# Side-chain replacements in an antibody Fv against an HTH IS408-type domain

The target is an HTH IS408-type domain-containing protein from Hyphomicrobiales, possibly one domain of it: MPKRKQARRTTVKDIRTILRLTHEYKLSLRDVSLRLNLSKSTVATYLYRAREAGLGWPLDAQHDDDGVLRKLLFQRAGRPPQG

The starting binder is an antibody Fv: VH: EVQLVESGGGLVQPGGSLRLSCAASGFTDDIEGIHWVRQAPGKGLEWVAYILLFMGKTYYADSVKGRFTISADTSKNTAYLQMNSLRAEDTAVYYCARANEENYEAWFSLAYWGQGTLVTVSS VL: DIQMTQSPSSLSASVGDRVTITCRASQSISSYLAWYQQKPGKAPKLLIYSASSLPSGVPSRFSGSRSGTDFTLTISSLQPEDFATYYCQQSQPSLSTFGQGTKVEIK

Folding the sequences together gives this model.
């Protein structure tokens, strides 16, 4: 029986790893998903938010800060229902 | 063979409406993200709208917000652009376009384009 | 909004010349920039994605580079089929913005 989709706390380490694997190693969405044991839609959501915030890899100096990344990548308004 | 085919362009009076269609074929996936980009005669490219199905999101350029609506029917592999309250400045060739979604880094870089459909808004 | 300023607006060059086109973003867009070629009466064609990546089938004479918010498209040896207009594009889902274009004319 499938369980409710896991509501995993988003960490800045997850974001940095997703960006590195995507940009440095050229892994596909599927491969990043499998390596990190995150759903494709979760990985895609982080990549989308990073794109919307103008983030790539390596991070620019102004974005290479955990506080800055957390502020840019977590949205309060329009948050999807917790699972 | 990957194809995007626009249809529904034509001549319409100011204040009128048109609905454009973008039929997709040859892709291995359902429509996930479709862009509309327009080009007025003799002018550059202008992004118009984008639909991102897996996040349930739609986006519009300020110039069309409130007048245009992008939608998709995944069962038909077709995206639509409903254009209302048309103005002379909406006269353009309208392209639909899609990224190569196998590489997420390339996701928003438009690798596939249709041939375009002309919309003329004139009295 | 992010503005993309492209230069020059037009240029004339001979076959074999090195051609450089630049695009500047008004704020950081990381490497999320694409370049397109458009010939008269045709749809645009993707030349470069992610600032410097070449899609399959694009000739190796095309290259892209980034320095901060400045992006460059280079054609190392211009060919007759390279007569076209070139556009940069900031690749954001909600604010996809094109530069105004650079028309390349071959003498």
């Amino acid at each position: 029986m499938p369980k409710r989709k896991q509501a995993r706390r988003t960490t800045v380490k997850d974001i940095r790893t997703i960006l590195r694997l995507t940009h440095e190693y050229k892994l596909s969405l599927r491969d990043v998903s499998l390596r990190l044991n995150l759903s494709k839609s979760t990985v895609a959501t982080y990549l989308y938010r990073a794109r919307e915030a103008g983030l790539g890899w390596p991070l620019d100096a102004q974005h290479d800060d955990d506080g800055v990344l957390r502020k840019l990548l977590f949205q309060r308004a329009g948050r999807p229902p917790q699972g | 063979e990957v194809q995007l085919v626009e249809s529904g362009g034509g001549l319409v009076q100011p204040g009128g409406s048109l609905r454009l269609s973008c039929a997709a074929s040859g892709f291995t996936d359902d429509i996930e993200g479709i862009h509309w980009v327009r080009q007025a005669p003799g002018k550059g490219l202008e992004w118009v709208a984008y639909i991102l199905l897996f996040m349930g999101k739609t986006y519009y350029a300020d110039s069309v917000k409130g007048r245009f609506t992008i939608s998709a029917d995944t069962s038909k592999n077709t995206a639509y652009l409903q254009m209302n309250s048309l103005r002379a400045e909406d006269t353009a060739v309208y392209y639909c376009a899609r990224a190569n979604e196998e590489n997420y880094e390339a996701w928003f870089s438009l690798a596939y384009w249709g041939q375009g459909t002309l919309v003329t808004v004139s009295s | 909004d992010i503005q993309m300023t492209q230069s020059p607006s037009s240029l004339s060059a001979s076959v074999g010349d090195r051609v450089t086109i630049t695009c500047r973003a008004s704020q950081s867009i990381s490497s999320y920039l694409a370049w397109y070629q458009q010939k008269p009466g045709k749809a645009p064609k993707l030349l470069i994605y992610s600032a410097s990546s070449l899609p399959s089938g694009v000739p190796s004479r095309f290259s892209g580079s980034r320095s901060g918010t400045d992006f460059t498209l280079t054609i190392s040896s211009l060919q007759p089929e390279d007569f076209a207009t070139y556009y940069c594009q900031q690749s954001q889902p909600s604010l996809s913005t094109f530069g105004q274009g650079t028309k390349v004319e071959i003498k």

The site combines helical target residues (T22, H23, L29, K40, S41, A44, T45, L47, Y48, R49, R51 and E52) with a loop, K26 to S28. At the start, CDR-H2 lies against target A44, T45 and Y48, CDR-H3 reaches H23, K26, L47 and R51, and the light chain meets H23 and the stretch from Y48 to D60.

HC and LC mark the binder's heavy and light chains, each numbered sequentially, and residues without either label belong to the target. All structures and binding outcomes here are computed, and none has been measured. Each variant is built on and compared with the working design, the best one up to that point.

## HC F54R and LC S91N

Carrying HC F54R and LC S91N, the binder is essentially unchanged in predicted binding. In CDR-H2, the arginine keeps the phenylalanine's contact with A44 and adds a hydrogen bond to T45. In CDR-L3, the asparagine hydrogen-bonds to R51, which the serine only grazes. HC K57 gains a salt bridge with E52, but HC Y104 loses its backbone bond to R51 and LC P93 leaves Y48. Gains and losses may cancel, and neither replacement is kept.

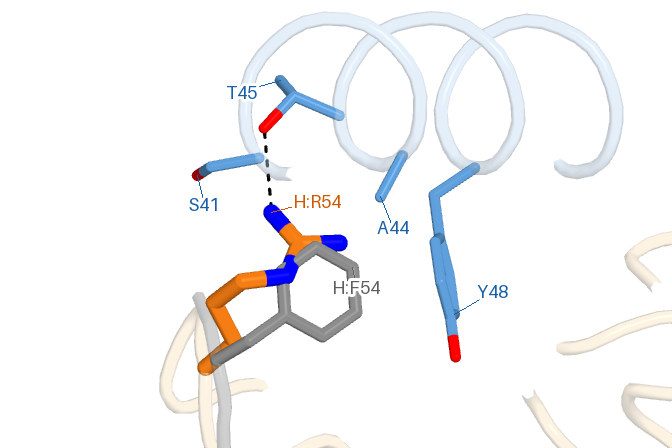
HC F54R beside target S41, A44, T45 and Y48, with the old side chain gray, the new one orange and target residues blue. In every panel, a dashed line is a polar contact in that particular model; the text goes by what most predictions agree on, which may be fewer bonds.

## LC Q92K

The LC Q92K variant looks like a wash in the prediction. This CDR-L3 glutamine only brushes R51 through G54, and the lysine finds no lasting partner, even with acidic E52 nearby. A salt bridge appears between HC D29 and K40 without evident benefit. The glutamine stays.

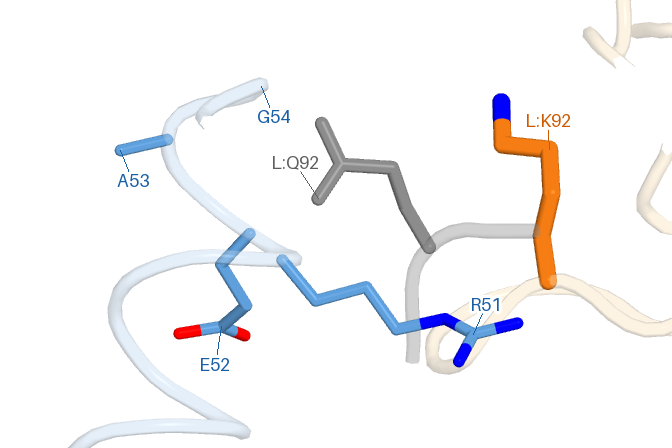
LC Q92K with target R51, E52, A53 and G54.

## LC S91G

Predicted binding improves after LC S91G. Where the serine skims R51, the glycine makes a backbone hydrogen bond to it. Elsewhere, HC E102 pairs backbone to backbone with L29, HC F54 reaches T45 and HC D29 bridges to K40, while LC Y32 loses a bond to the L55 backbone.

Asparagine also bonds to R51, with no net gain alongside HC F54R, so that bond may not be the whole explanation. Removing the side chain plausibly lets both chains settle better on the target. LC S91G enters the working design.

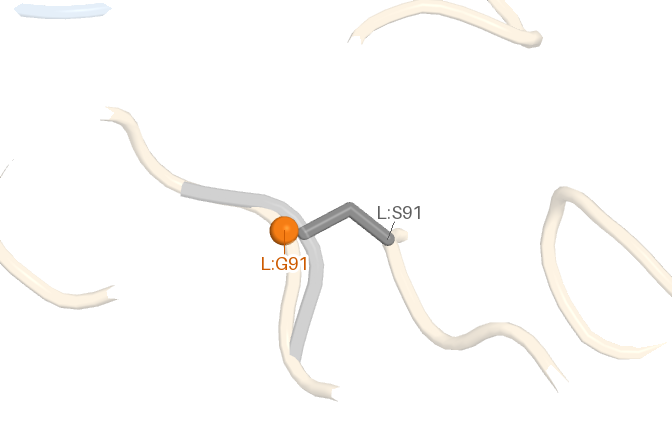
LC S91G, with the old binder superposed on the new pose and no target residue near enough to draw.

## HC F54M and LC Q92E

Judged against the working design, HC F54M with LC Q92E gives weaker predicted binding. The phenylalanine covers S41, A44 and T45, whereas the methionine misses T45. The glutamate stays as marginal to R51 as the glutamine, forming no salt bridge, and HC Y104 loses its backbone bond to R51. A flexible chain may cover this helix face less well than a ring, though either replacement could be responsible. Both are dropped.

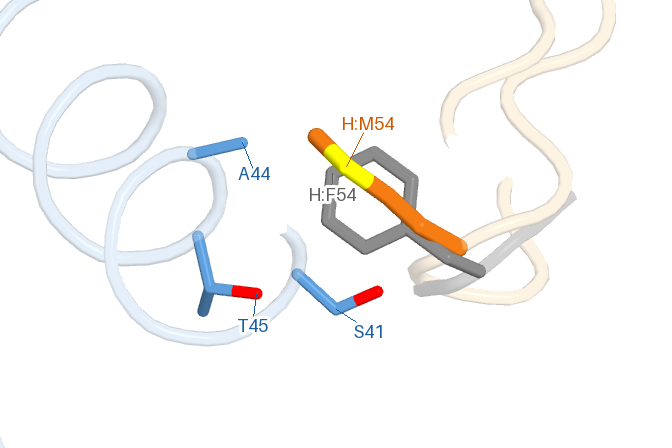
HC F54M with target S41, A44 and T45.

## HC L52I

Introducing HC L52I lowers the binder's predicted affinity. Both side chains rest against Y48 from CDR-H2, so the local contacts do not explain the decline. The visible loss is the backbone pairing of HC E102 with L29. Branching closer to the backbone may disturb how the neighboring loops fit, and the leucine is retained.

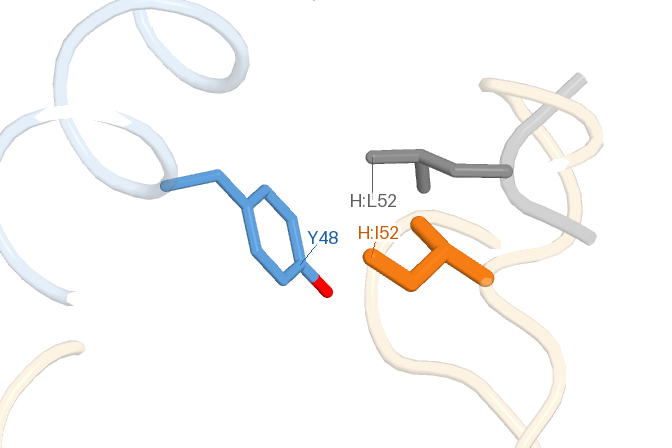
HC L52I with target Y48.

## HC F54L and LC Y32H

The variant with HC F54L and LC Y32H is expected to bind less tightly than the working design. The leucine only grazes the surface that the phenylalanine covers. In CDR-L1, the histidine keeps the tyrosine's contact with R51 and adds a hydrogen bond to the L55 backbone.

The binder also shifts on the target. LC S94 gains a bond to E52, but HC D29 parts from K40 and HC E102 loses its bonds to the L29 and R30 backbone. The light-chain gains apparently do not cover the heavy-chain losses, and the pair is set aside.

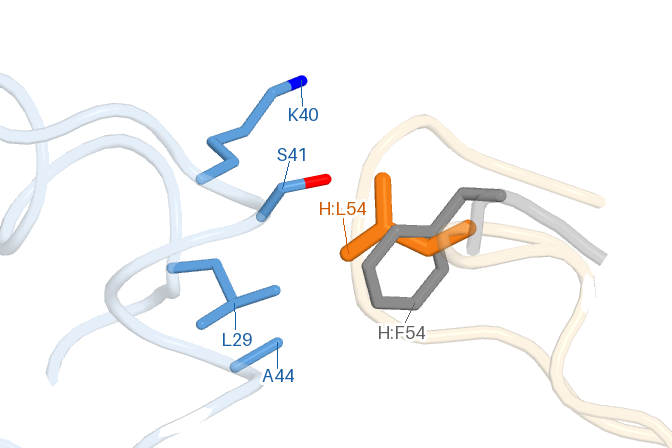
HC F54L with target L29, K40, S41 and A44, the old binder superposed on the new pose.

## LC Y32F and LC P93R

With LC Y32F and LC P93R, the binder's modelled binding is about the same. Phenylalanine lies against R51 as tyrosine does, suggesting that the hydroxyl is dispensable. The arginine gives up the proline's contact with Y48 and only brushes E52. New hydrogen bonds, from LC Q92 to R51 and from LC S94 to Y48 and E52, may compensate. The working design stands.

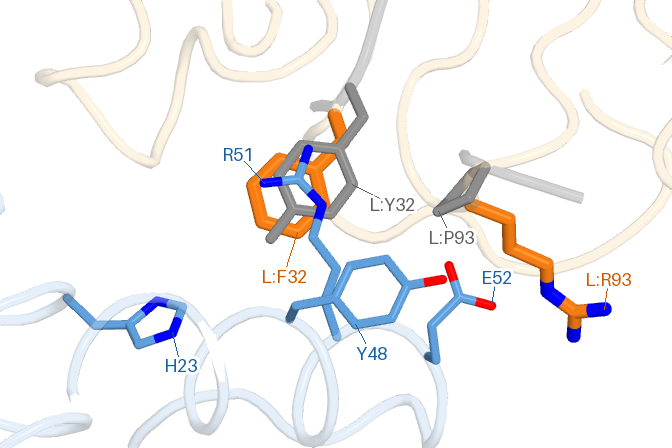
LC P93R and LC Y32F with target H23, Y48, R51 and E52.

## HC L52F and HC W107Y

HC L52F with HC W107Y looks like a step backward in predicted binding. The phenylalanine keeps the leucine's contact with Y48 and adds A44. In CDR-H3, the tryptophan spans L29, A44, L47 and Y48, while the tyrosine holds only L29 of these and adds a backbone bond to R51. HC F54 also leaves T45, and HC E102 loses its bonds to L29 and R30.

The smaller ring probably underfills a hydrophobic patch, although crowding from HC F52 cannot be excluded. Neither is carried forward.

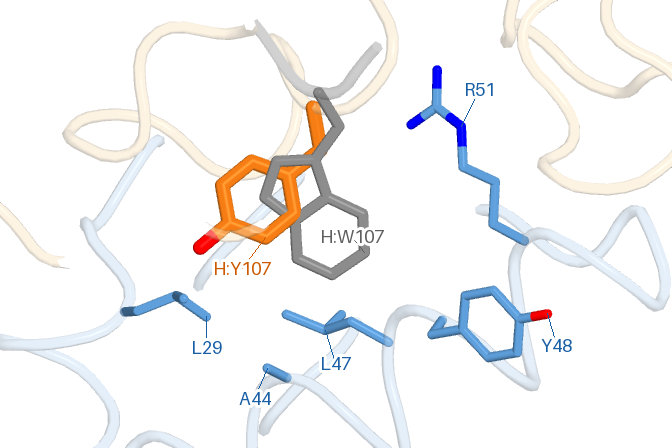
HC W107Y with target L29, A44, L47, Y48 and R51.

## HC G33I and HC E101L

Binding after HC G33I and HC E101L is predicted to improve. Neither glycine nor isoleucine at this CDR-H1 position holds the target, and the CDR-H3 leucine only skims L29, as the glutamate does. HC F54 gains Y48 and HC E102 settles against R30, while HC W107 loses L29.

Direct contacts do not account for the gain. The added hydrophobic bulk may support the loops from behind, or removing a charge near L29 may help. Both replacements join the working design, with their separate contributions unknown.

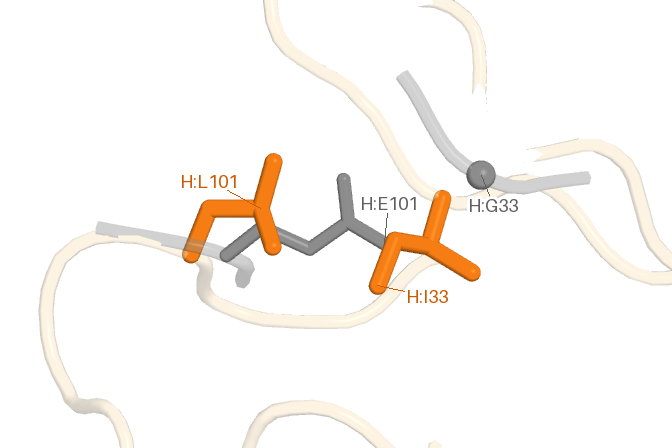
HC E101L and HC G33I, with no target residue near enough to draw.

## HC D29W

Against the working design, HC D29W confers no real change in computed binding. The CDR-H1 aspartate's salt bridge with K40 disappears, the tryptophan finds no stable contact, and HC F54 picks up S41. The bridge may be worth little, as is common for ion pairs exposed to water. The replacement is not adopted.

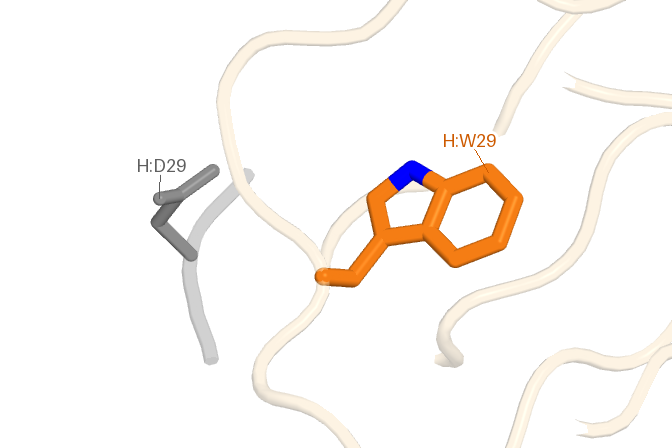
HC D29W, with the old binder superposed on the new pose and no target residue in drawing range.

## HC L53P and LC L95S

Introducing HC L53P and LC L95S leaves predicted affinity about where it is. These positions, in CDR-H2 and CDR-L3, have no persistent hold on the target before or after. HC F54 loses Y48 at no apparent cost. The loops seem to tolerate the pair, but both leucines stay.

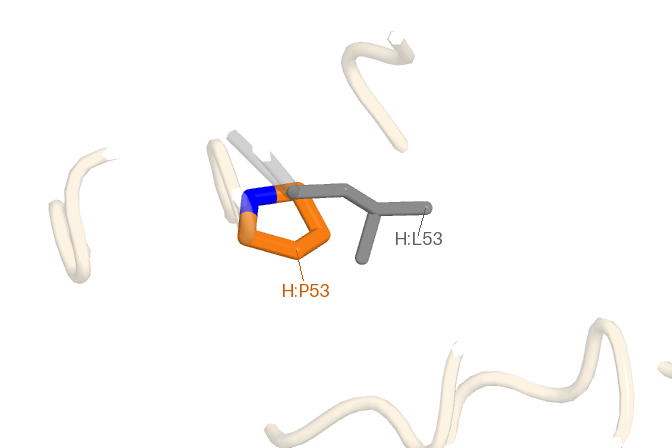
HC L53P, with no target residue close enough to show.

## HC D29Y

The HC D29Y variant is predicted to bind about as well as the working design. Like tryptophan, tyrosine gives up the K40 salt bridge and makes no lasting contact, while HC F54 gains S41. This supports the inference that the position needs no charge and gains nothing from a ring. The aspartate remains.

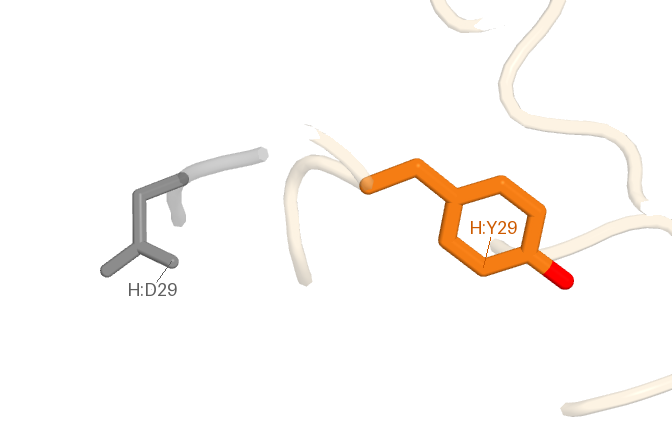
HC D29Y, with the old binder overlaid on the new pose and no target residue close enough to show.

## HC F54L and HC E105D

Carrying HC F54L and HC E105D, the binder is severely impaired in predicted binding. The leucine touches S41 instead of the phenylalanine's A44, T45 and Y48, and HC I31 loses K40 and S41. In CDR-H3, the shorter aspartate preserves the salt bridge with K26 and adds a hydrogen bond to H23.

Lost packing along the helix is the likelier cause, consistent with the earlier variant containing HC F54L, but neither variant tests the leucine alone. The pair is discarded.

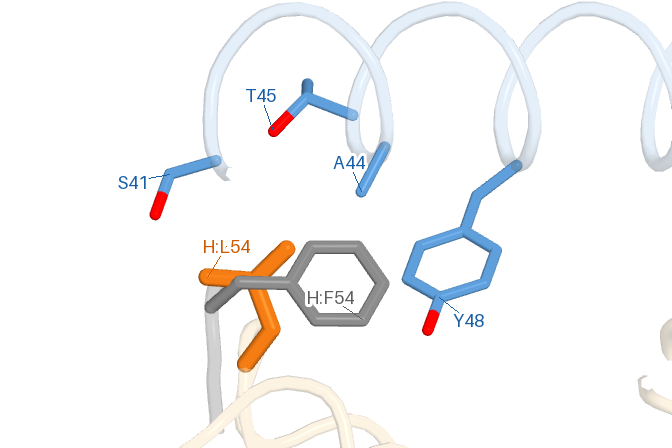
HC F54L with target S41, A44, T45 and Y48.

## HC N103Y and LC S96Y

HC N103Y with LC S96Y looks like an improvement in modelled binding. The CDR-H3 asparagine has no regular partner, whereas the tyrosine lies against L27 and S28 in the target loop. The CDR-L3 position stays off the target with either residue. HC W107 regains L29, although HC Y59 loses its hydrogen bond to Y48 and HC E102 loses side-chain bonds to the L29 and R30 backbone.

Covering new surface with a ring plausibly outweighs those bonds, though LC Y96 could help indirectly. Both replacements pass into the working design.

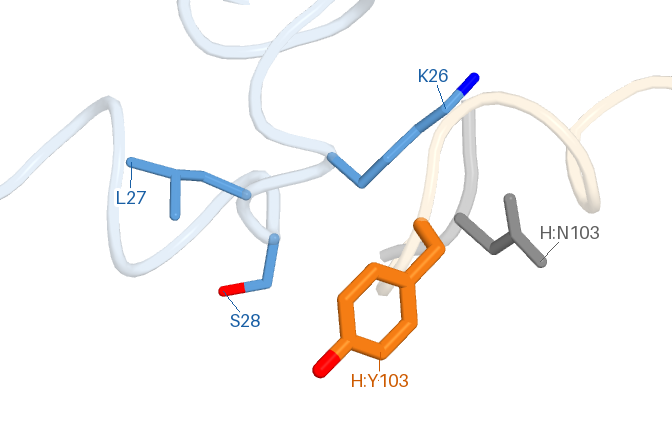
HC N103Y with target K26, L27 and S28.

## HC Y50W and LC Y32W

Predicted binding falls after HC Y50W and LC Y32W. In CDR-H2, tyrosine both touches and hydrogen-bonds to Y48, and tryptophan keeps only the touch. The light-chain tryptophan largely slips off R51, and LC P93 loses its packing against Y48, R51 and E52.

There are gains: HC Y59 bonds to Y48, the LC P93 backbone bonds to R51, and HC E105 presses against K26. Even so, the larger rings seem to fit this region less well, and both tyrosines are kept.

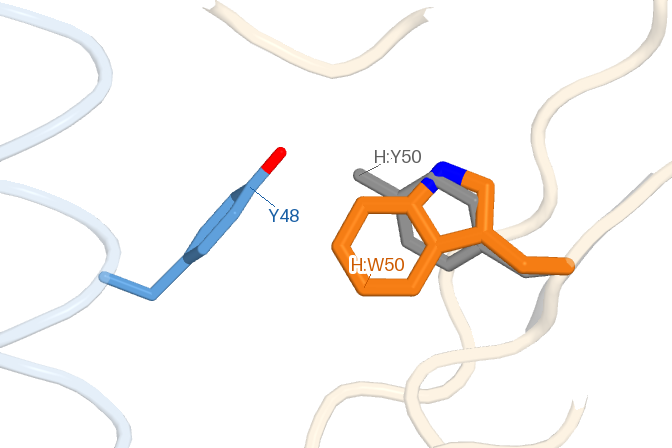
HC Y50W with target Y48.

## HC W107D

Relative to the working design, HC W107D sharply diminishes predicted binding. The tryptophan's contacts with L29, A44, L47 and Y48 all vanish, leaving the aspartate with a backbone bond to R51. The binder shifts, separating HC K57 from E52, HC E102 from L29 and HC Y103 from L27.

A small charged group suits this hydrophobic patch poorly. Together with the tyrosine variant, this isolated replacement suggests that the large indole anchors the interface. The tryptophan stays.

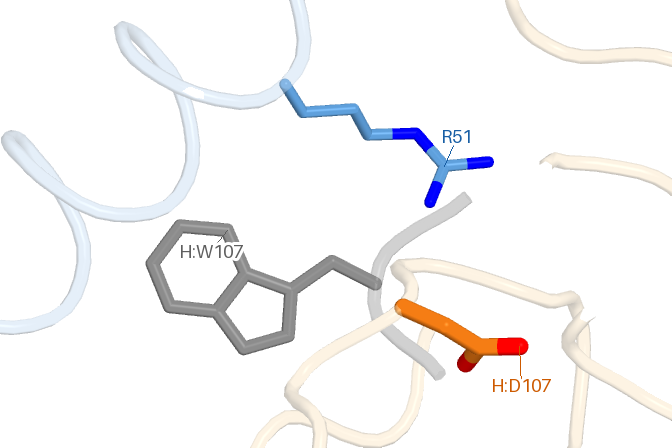
HC W107D with target R51, the old binder superposed on the new pose.

## HC F54S and HC L101D

Introducing HC F54S and HC L101D lowers computed affinity. The serine makes none of the phenylalanine's contacts with S41, A44 and T45. The aspartate grazes L29 as the leucine does, but returns a negative charge to that neighborhood. New contacts of HC D30 with K40, HC I31 with A44 and HC Y104 with R51 do not make up the difference. Either replacement could contribute, and neither is kept.

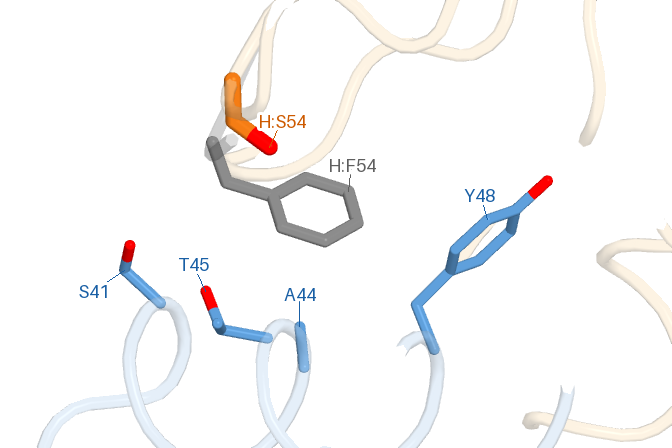
HC F54S with target S41, A44, T45 and Y48.

## The resulting design

The best design carries HC G33I, HC E101L, HC N103Y, LC S91G and LC S96Y. It is predicted to bind far better than the starting Fv, and its interface is modelled with confidence.

Its sequence is: VH: EVQLVESGGGLVQPGGSLRLSCAASGFTDDIEIIHWVRQAPGKGLEWVAYILLFMGKTYYADSVKGRFTISADTSKNTAYLQMNSLRAEDTAVYYCARANLEYYEAWFSLAYWGQGTLVTVSS VL: DIQMTQSPSSLSASVGDRVTITCRASQSISSYLAWYQQKPGKAPKLLIYSASSLPSGVPSRFSGSRSGTDFTLTISSLQPEDFATYYCQQGQPSLYTFGQGTKVEIK

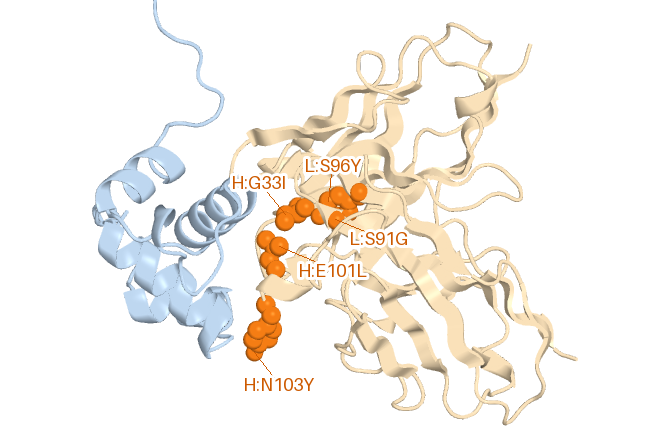
The whole complex, with the target pale blue, the binder pale orange and the side chains that differ from the start as orange spheres.

## What this target wants from a binder

The predictions favor broad aromatic coverage, above all tryptophan at HC 107 over L29, A44, L47 and Y48. They also favor phenylalanine at HC 54 across S41, A44 and T45, and tyrosine at HC 103 against L27 and S28, though both positions are only tested in pairs. Y48 is enclosed by HC Y50, HC L52, HC M55 and LC P93, and leucine is preferred to isoleucine at HC 52. R51 is well served by HC F108, a tyrosine or phenylalanine at LC 32, and the backbone of glycine at LC 91. HC Y104 covers T22, H23 and L47, and hydrophobic residues at HC 33 and HC 101 are favored as a pair.

Among the polar contacts, the backbone pairing of HC E102 with L29 is worth preserving, since every variant that loses it is predicted to bind more weakly. HC E105 and HC K57 form salt bridges with K26 and E52, while the bridge from HC D29 to K40 appears optional.

The predictions argue against shrinking or charging HC 107, putting leucine, methionine or serine at HC 54, and enlarging HC 50 and LC 32 together. Extra hydrogen bonds bring no predicted gain in the variants that give up packing on the helix from S41 to Y48.